Scientist: The target is a protein-tyrosine-phosphatase from Triparma laevis: MARQRDPGPSLMPFSDSITRLFVGNGAQAMDVKTLKRLNIGAVLNCAPNVCKDPVKKDHMKFISYATVDAHDDSTFSILSTCLDDATSFVDAAHARGKGVLVHCMAGSNRSATLGMAYILSRDKPNLFDLFEEASMVRPSILQNQSFQLQLCQLAKGLNCLTRRESDNVRNKKKVK

The starting design is a 70-residue minibinder: MRRITLWEFIAEDARGRSGVYIFLLLEEPSDERRRSALRVVEREARKQGIDVETLTVRVDEETGPVEVAR

Folding the sequences together gives this model.
């Protein structure tokens, strides 16, 4: 909807299938009013070296916090290093009926990658459908090509990276 | 429906060990993004035990809507 207005897109469910999972930026992780409005009771900080955890005050005691120390570069193995812990944290919060915000600095690479990997692992949707859906919510995700590769390899192993070969090949060829 | 460009790198060493490495793009790939993707492929192939010193890499790009295989 309004993806160009503010410091980033509005916080909304990252996919239609897992509506209690949110992906966002560091500023959104500090926005108590929005967290309460969306029933977000858990926050996973994927960039603890550059993003502060929310201040622990009485009005913030409703939030469970965790970190995964992910780095947004071309060498970091984000899924093998972080996905298990991220998945456990999200599952625990969902079991309590609470939404989860998975965030990093911009909400574009580290948290988006882990959010998509979580959805792939739980629902095994087609990766292309998931990416299109997530891009409508956060339009600049997955610019880190190493993370793209890691996500595609996960999807391939889960049989979530398939398509009808003939239709795509024909679309690529304009009349000979 | 939005166009998604699929980059598929098929890498094989002289011993026949191979890998398929896939990237998703929302825009036409530049030469720099192609070179950057190749560096990622080489790094991942090395982790998987493929001999990058004898590596041959093919790149196949497809565009257009993608449907789920049933």
């Amino acid at each position: 909807m309004a993806r160009q207005r503010d410091p980033g897109p509005s916080l909304m469910p990252f996919s239609d299938s897992i509506t209690r999972l949110f992906v966002g930026n560091g500023a959104q992780a500090m926005d108590v009013k929005t967290l309460k409005r969306l029933n977000i009771g858990a926050v996973l900080n994927c960039a603890p070296n550059v993003c502060k955890d929310p201040v622990k005050k009485d009005h913030m005691k409703f939030i469970s916090y965790a970190t995964v120390d992910a780095h947004d570069d071309s060498t970091f193995s984000i899924l093998s290093t972080c996905l298990d812990d991220a998945t456990s944290f999200v599952d625990a919060a969902h079991a309590r009926g609470k939404g989860v915000l998975v965030h990093c600095m911009a909400g574009s690479n580290r948290s988006a990658t882990l959010g998509m990997a979580y959805i792939l692992s739980r629902d095994k949707p087609n990766l292309f459908d998931l990416f299109e859906e997530a891009s409508m919510v956060r339009p600049s995700i997955l610019q880190n090509q190493s993370f793209q590769l890691q996500l595609c390899q996960l999807a391939k192993g889960l049989n979530c990276l398939t398509r009808r070969e003939s239709d795509n090949v024909r679309n690529k060829k304009k009349v000979k | 429906m939005r166009r998604i460009t699929l980059w598929e790198f098929i890498a094989e060493d002289a011993r026949g060990r191979s890998g398929v490495y896939i990237f998703l793009l929302l825009e036409e790939p530049s030469d720099e993004r192609r070179r950057s993707a190749l560096r990622v492929v080489e790094r991942e192939a090395r982790k998987q035990g493929i001999d990058v010193e004898t590596l041959t890499v093919r790149v196949d790009e497809e565009t257009g809507p993608v449907e789920v295989a049933r």

How does it sit?

Colleague: Its first two strands cover a hydrophobic patch around target Phe128, Phe131 and Cys152, while its helix meets target Gln145. All structures and binding outcomes here are computed, not measured.

Scientist: What happens with binder Ile22 to Pro? The isoleucine, in strand 2, rests on target Cys152.

Colleague: The variant comes out ahead in the prediction and becomes the parent sequence. Pro22 keeps Cys152 and adds target Leu149, Gln153 and Leu161 in a shifted pose. That broader packing may outweigh losing binder Val20's backbone hydrogen bond to target Gln153.

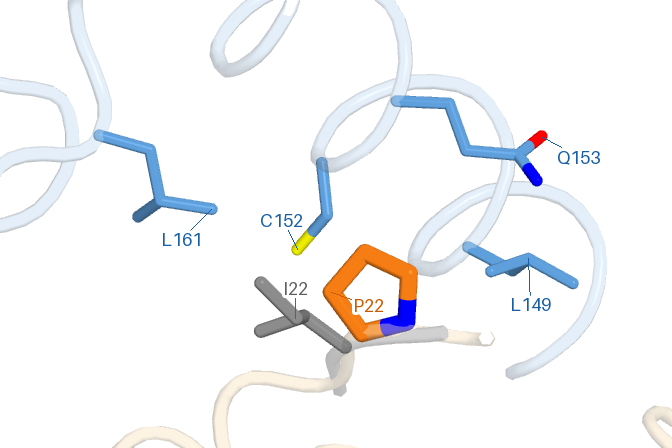
Ile22 to Pro, with the old side chain gray, the new one orange, and target Leu149, Cys152, Gln153 and Leu161 blue. Dashes in these pictures mark polar contacts in a single prediction; some don't hold up in repeat predictions, and the text doesn't count them.

Scientist: And Asp31 to Pro, Arg43 to Gln and Glu44 to Trp in the binder's helix? Asp31 has no steady partner, Arg43 contacts target Ser74 and Thr75, and Glu44 lies against target Leu149.

Colleague: This underperforms badly in silico, leaving the parent sequence in place. No reliable pose emerges. Proline's rigidity or tryptophan's bulk could be responsible, but this variant cannot separate the three mutations.

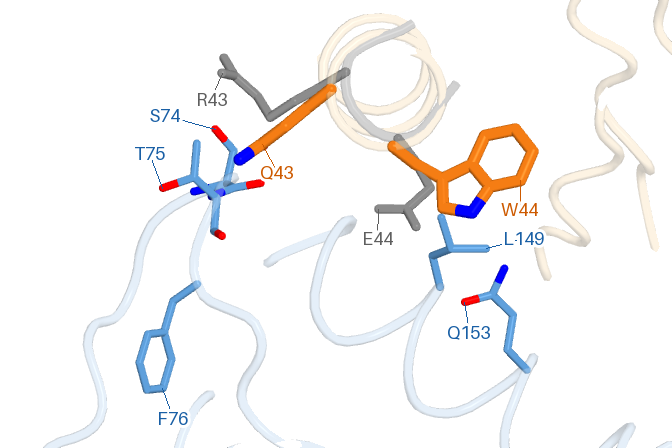
Glu44 to Trp and Arg43 to Gln, overlaid on the earlier pose near target Ser74, Thr75 and Leu149.

Scientist: What about Leu24 to Ile, Arg43 to Gln and Val68 to Ala? Binder Leu24, in strand 2, contacts target Leu127, Phe128, Gln148 and Cys152. Arg43 hydrogen-bonds to target Ser74, and loop residue Val68 grazes target Glu132.

Colleague: It is far superior by the score, and all three carry forward. The pose shifts, and Ile24 trades the backbone bond to Gln148 for packing against target Phe131. Gln43 only brushes the target, and Ala68 has no steady contact. The β-branched isoleucine may suit the strand and patch better, though its contribution isn't isolated.

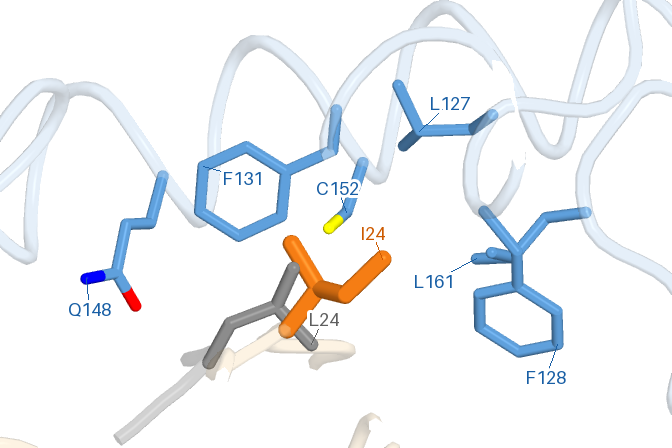
Leu24 to Ile among target Leu127, Phe128, Phe131 and Cys152.

Scientist: How do Leu55 to Gln, Glu61 to Asp and Pro65 to Asp fare, in and near binder strand 3? Glu61 pairs its backbone with target Asn171, Leu55 skims target Lys176, and Pro65 skims the target loop around Asn168.

Colleague: They come out behind in the prediction and are dropped. The pose moves, and none of the new residues holds a contact. Aspartate is a poor strand former, which may loosen the pairing.

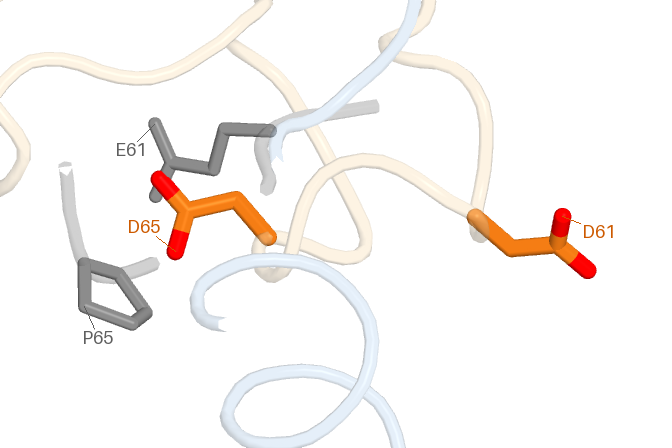
Glu61 to Asp and Pro65 to Asp, with the old binder overlaid on the new pose.

Scientist: What does Glu44 to Trp do alone, where the glutamate lies against target Leu149?

Colleague: It is predicted to impair binding severely, and the binder cannot be placed with confidence. The indole may be too large here. This mutation could by itself account for the earlier setback that included it.

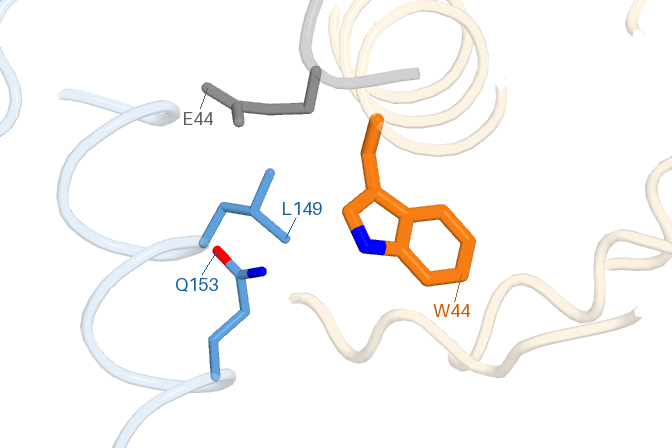
Glu44 to Trp beside target Leu149 and Gln153.

Scientist: Consider Glu8 to Leu, Glu62 to Gln and Glu67 to Lys. Binder Glu8, in strand 1, forms a salt bridge with target Lys156, and Glu62, in strand 3, forms one with target Arg170. Loop residue Glu67 sits near target Glu165.

Colleague: This outperforms the parent sequence in silico and replaces it. Both bridges go, but Gln62 hydrogen-bonds to target Arg163, which Leu8 grazes, and Lys67 makes a backbone hydrogen bond to target Glu132. Relieving repulsion from Glu165 may help, although Lys67 now sits near another like charge, target Arg164. No single mutation can take the credit.

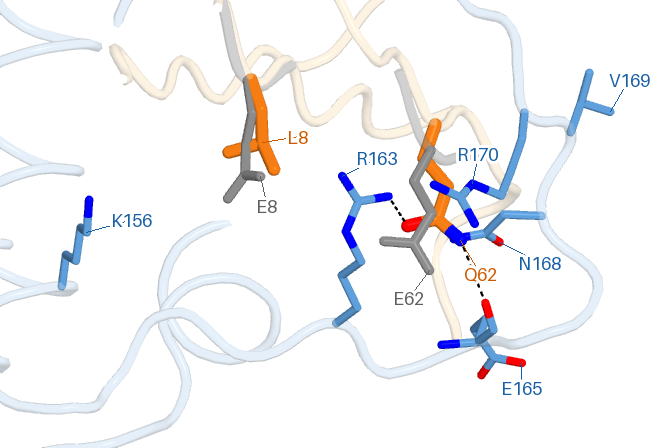
Glu62 to Gln and Glu8 to Leu with target Lys156, Arg163, Asn168 and Arg170.

Scientist: And Lys47 to Trp? That binder helix residue lightly touches target Thr75 and Ser77.

Colleague: The variant is far inferior by the score and has no dependable pose. A large aromatic ring probably fits poorly beside this polar loop.

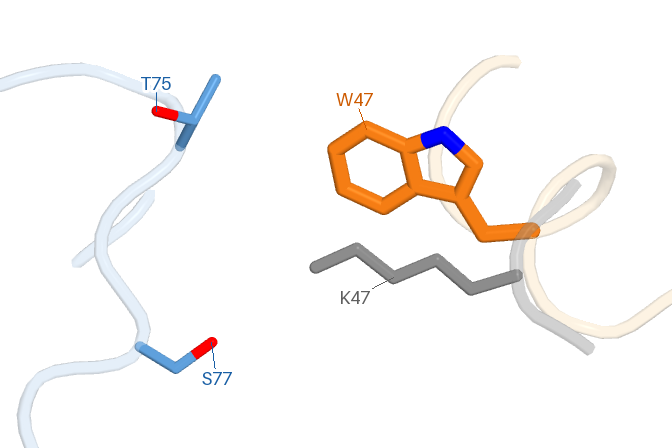
Lys47 to Trp near target Thr75 and Ser77.

Scientist: What about Lys67 to Gln, given the lysine's backbone bond to target Glu132 and its closeness to target Arg164?

Colleague: It falls far behind in the prediction, so lysine stays. Gln67 has no steady partner, and binder Arg34 and Leu38 lose their packing against target Lys173 and Lys176. Glutamine could make the same backbone bond, so the contacts don't really explain this.

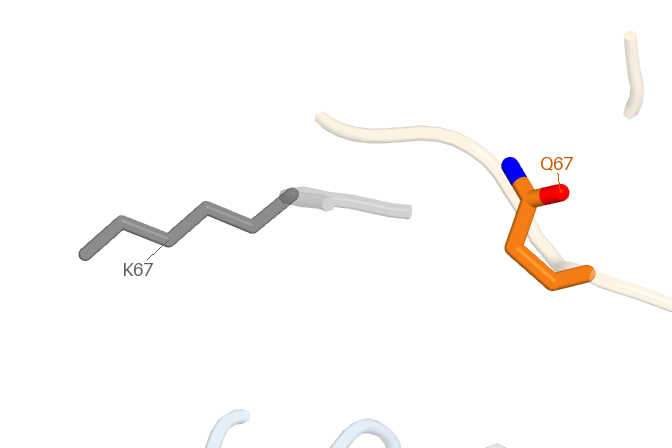
Lys67 to Gln, with the old binder superimposed on the new pose.

Scientist: Take Leu6 to Ile, Phe9 to Met and Thr63 to Val. In binder strand 1, Leu6 meets target Phe128 and Arg163, and Phe9 meets target Val175. Thr63, in strand 3, pairs with target Val169.

Colleague: Together they are predicted to impair binding greatly. No pose is trustworthy enough to show new contacts. The strand 1 replacements remain hydrophobic, so shape may matter there, or the loss of threonine's hydroxyl may be to blame.

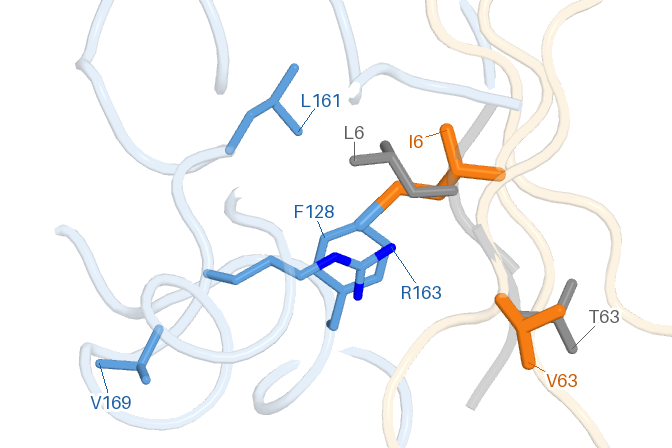
Leu6 to Ile and Thr63 to Val with target Phe128, Leu161, Arg163 and Val169.

Scientist: What of Ile24 to Met, Val57 to Trp and Asp60 to Gln? Binder Ile24 sits on the hydrophobic patch. In strand 3, Val57 pairs with target Val175 and Lys176, and Asp60 forms salt bridges with target Arg163 and Arg170.

Colleague: The variant underperforms heavily in silico, with no convincing placement. Glutamine cannot keep those bridges, and two strand-favoring, β-branched residues are gone. Any of these changes might contribute.

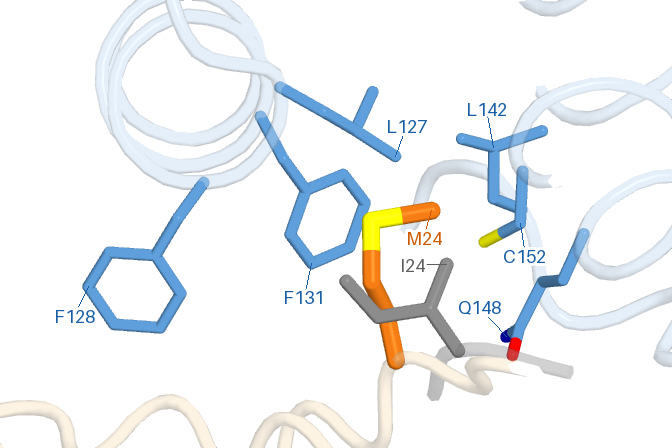
Ile24 to Met among target Leu127, Phe128, Phe131 and Cys152.

Scientist: And Leu25 to Arg, Asp60 to Gly and Pro65 to Lys? Binder Leu25, in strand 2, brushes target Phe131 and Gln148, Asp60 holds those two arginines, and Pro65 grazes target Asn168.

Colleague: By the score it is much inferior, and its pose is uncertain. Removing an acid and adding two positive charges plausibly suits this basic stretch of the target poorly, and glycine may also weaken the strand.

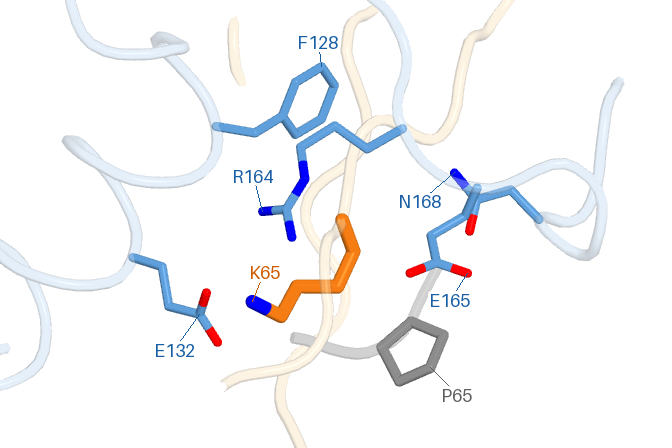
Pro65 to Lys, overlaid on the earlier pose near target Arg164, Glu165 and Asn168.

Scientist: How does Glu61 to Gln do? The glutamate both packs against target Asn171 and pairs with its backbone.

Colleague: It comes out far behind in the prediction. Gln61 loses Asn171 and merely skims target Ser166. Since the shorter aspartate also lost this pairing, albeit alongside other mutations, both charge and length may matter.

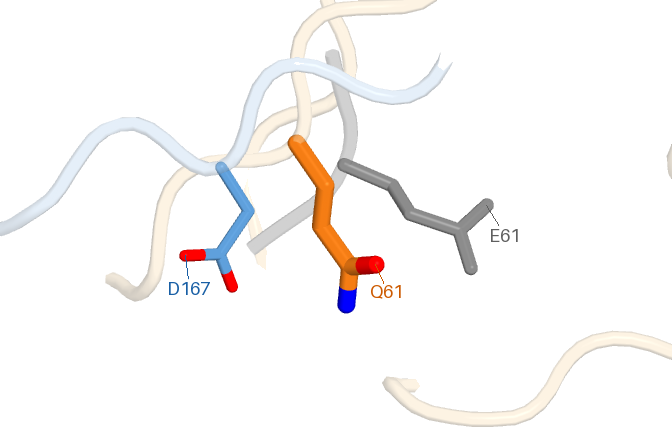
Glu61 to Gln near target Asp167, with the old binder overlaid on the new pose.

Scientist: What about Val59 to Asn? This binder strand 3 valine pairs with target Lys173 and packs against it.

Colleague: The mutation is predicted to impair binding sharply. The pose shifts and Asn59 has no steady contact. Valine likely keeps the strand extended and covers the lysine's hydrocarbon stem, two jobs asparagine does poorly.

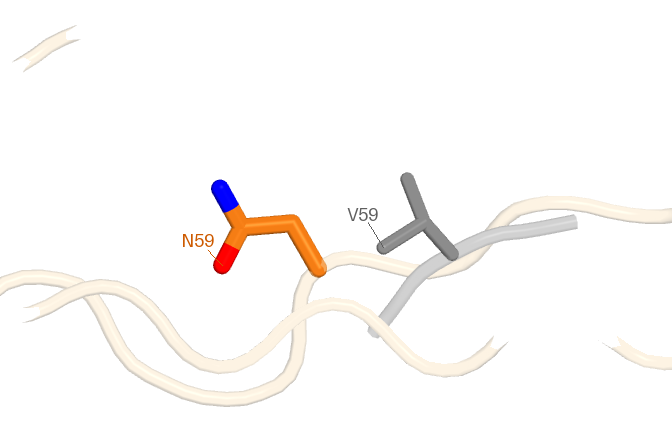
Val59 to Asn, with the old binder placed on the new pose.

Scientist: And Arg2 to Val, Glu61 to Arg and Ala68 to Glu? In the binder's end loops, Arg2 hydrogen-bonds to the backbone of target Ser135, and Ala68 grazes target Met136. Glu61 pairs with target Asn171.

Colleague: In silico, this underperforms by a wide margin. The binder shifts, and all three positions lose contact. That fits a preference for glutamate at position 61, though losing Arg2's hydrogen bond may also count.

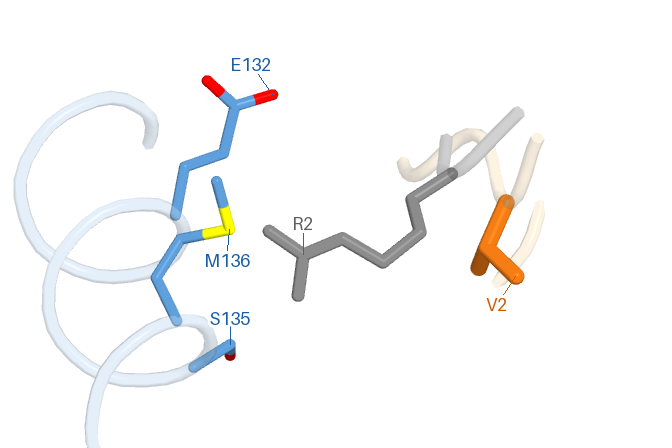
Arg2 to Val beside target Glu132, Ser135 and Met136.

Scientist: What happens with Pro22 to Tyr, Gly64 to Val and Ala68 to Asn? Binder Pro22 rests on target Cys152 and Leu161, Gly64 in strand 3 skims target Asn168, and Ala68 skims target Met136.

Colleague: The variant is far inferior by the score, with no reliable pose. Tyrosine may overfill proline's space, or valine may resist a backbone shape that glycine allows.

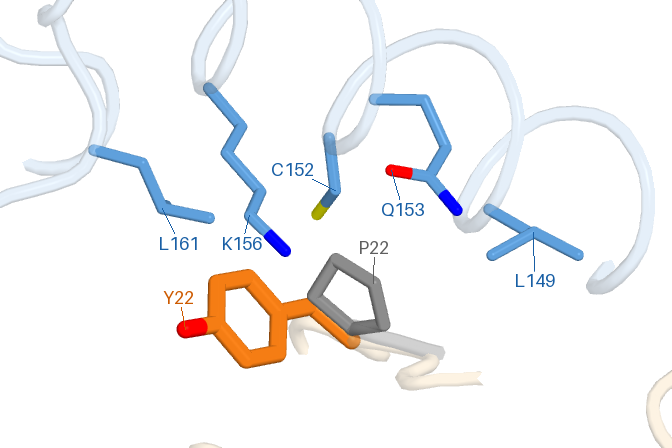
Pro22 to Tyr, overlaid on the earlier pose near target Leu149, Cys152 and Leu161.

Scientist: Which design is best overall?

Colleague: The one carrying Glu8 to Leu, Ile22 to Pro, Leu24 to Ile, Arg43 to Gln, Glu62 to Gln, Glu67 to Lys and Val68 to Ala. It comes out far ahead of the start in the prediction, with a confidently modelled interface: MRRITLWLFIAEDARGRSGVYPFILLEEPSDERRRSALRVVEQEARKQGIDVETLTVRVDEQTGPVKAAR

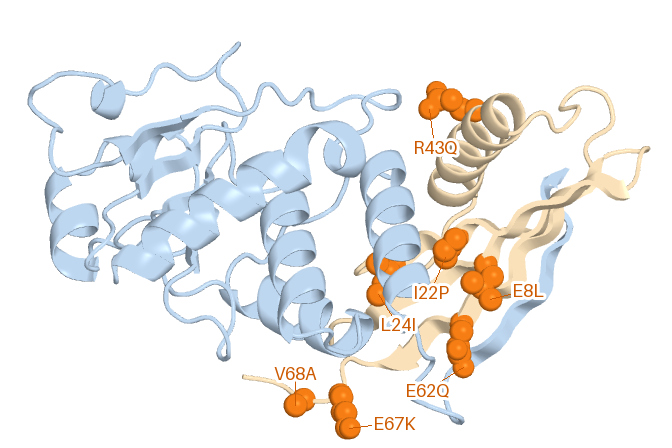
The final complex, with the target pale blue, the binder pale orange and the mutated side chains as orange spheres.

Scientist: So what does this target want from a binder?

Colleague: The predictions favor hydrophobic side chains on the patch around target Phe128, Phe131 and Cys152, supplied by binder Ile4, Leu6, Pro22, Ile24 and Leu26. Only proline's benefit is shown in isolation.

They also favor a binder strand paired with target Val169 through Lys176, with valine at position 59 and glutamate at 61. Binder Val57 and Thr63 extend the pairing, and Asp60 offers an acid to target Arg163 and Arg170, though those three change only in combinations. Just beyond the strand, lysine is preferred to glutamine at 67.

They disfavor tryptophan at binder helix positions 44 and 47, and substitutions that loosen the strand pairing, even one as mild as glutamate to glutamine at 61.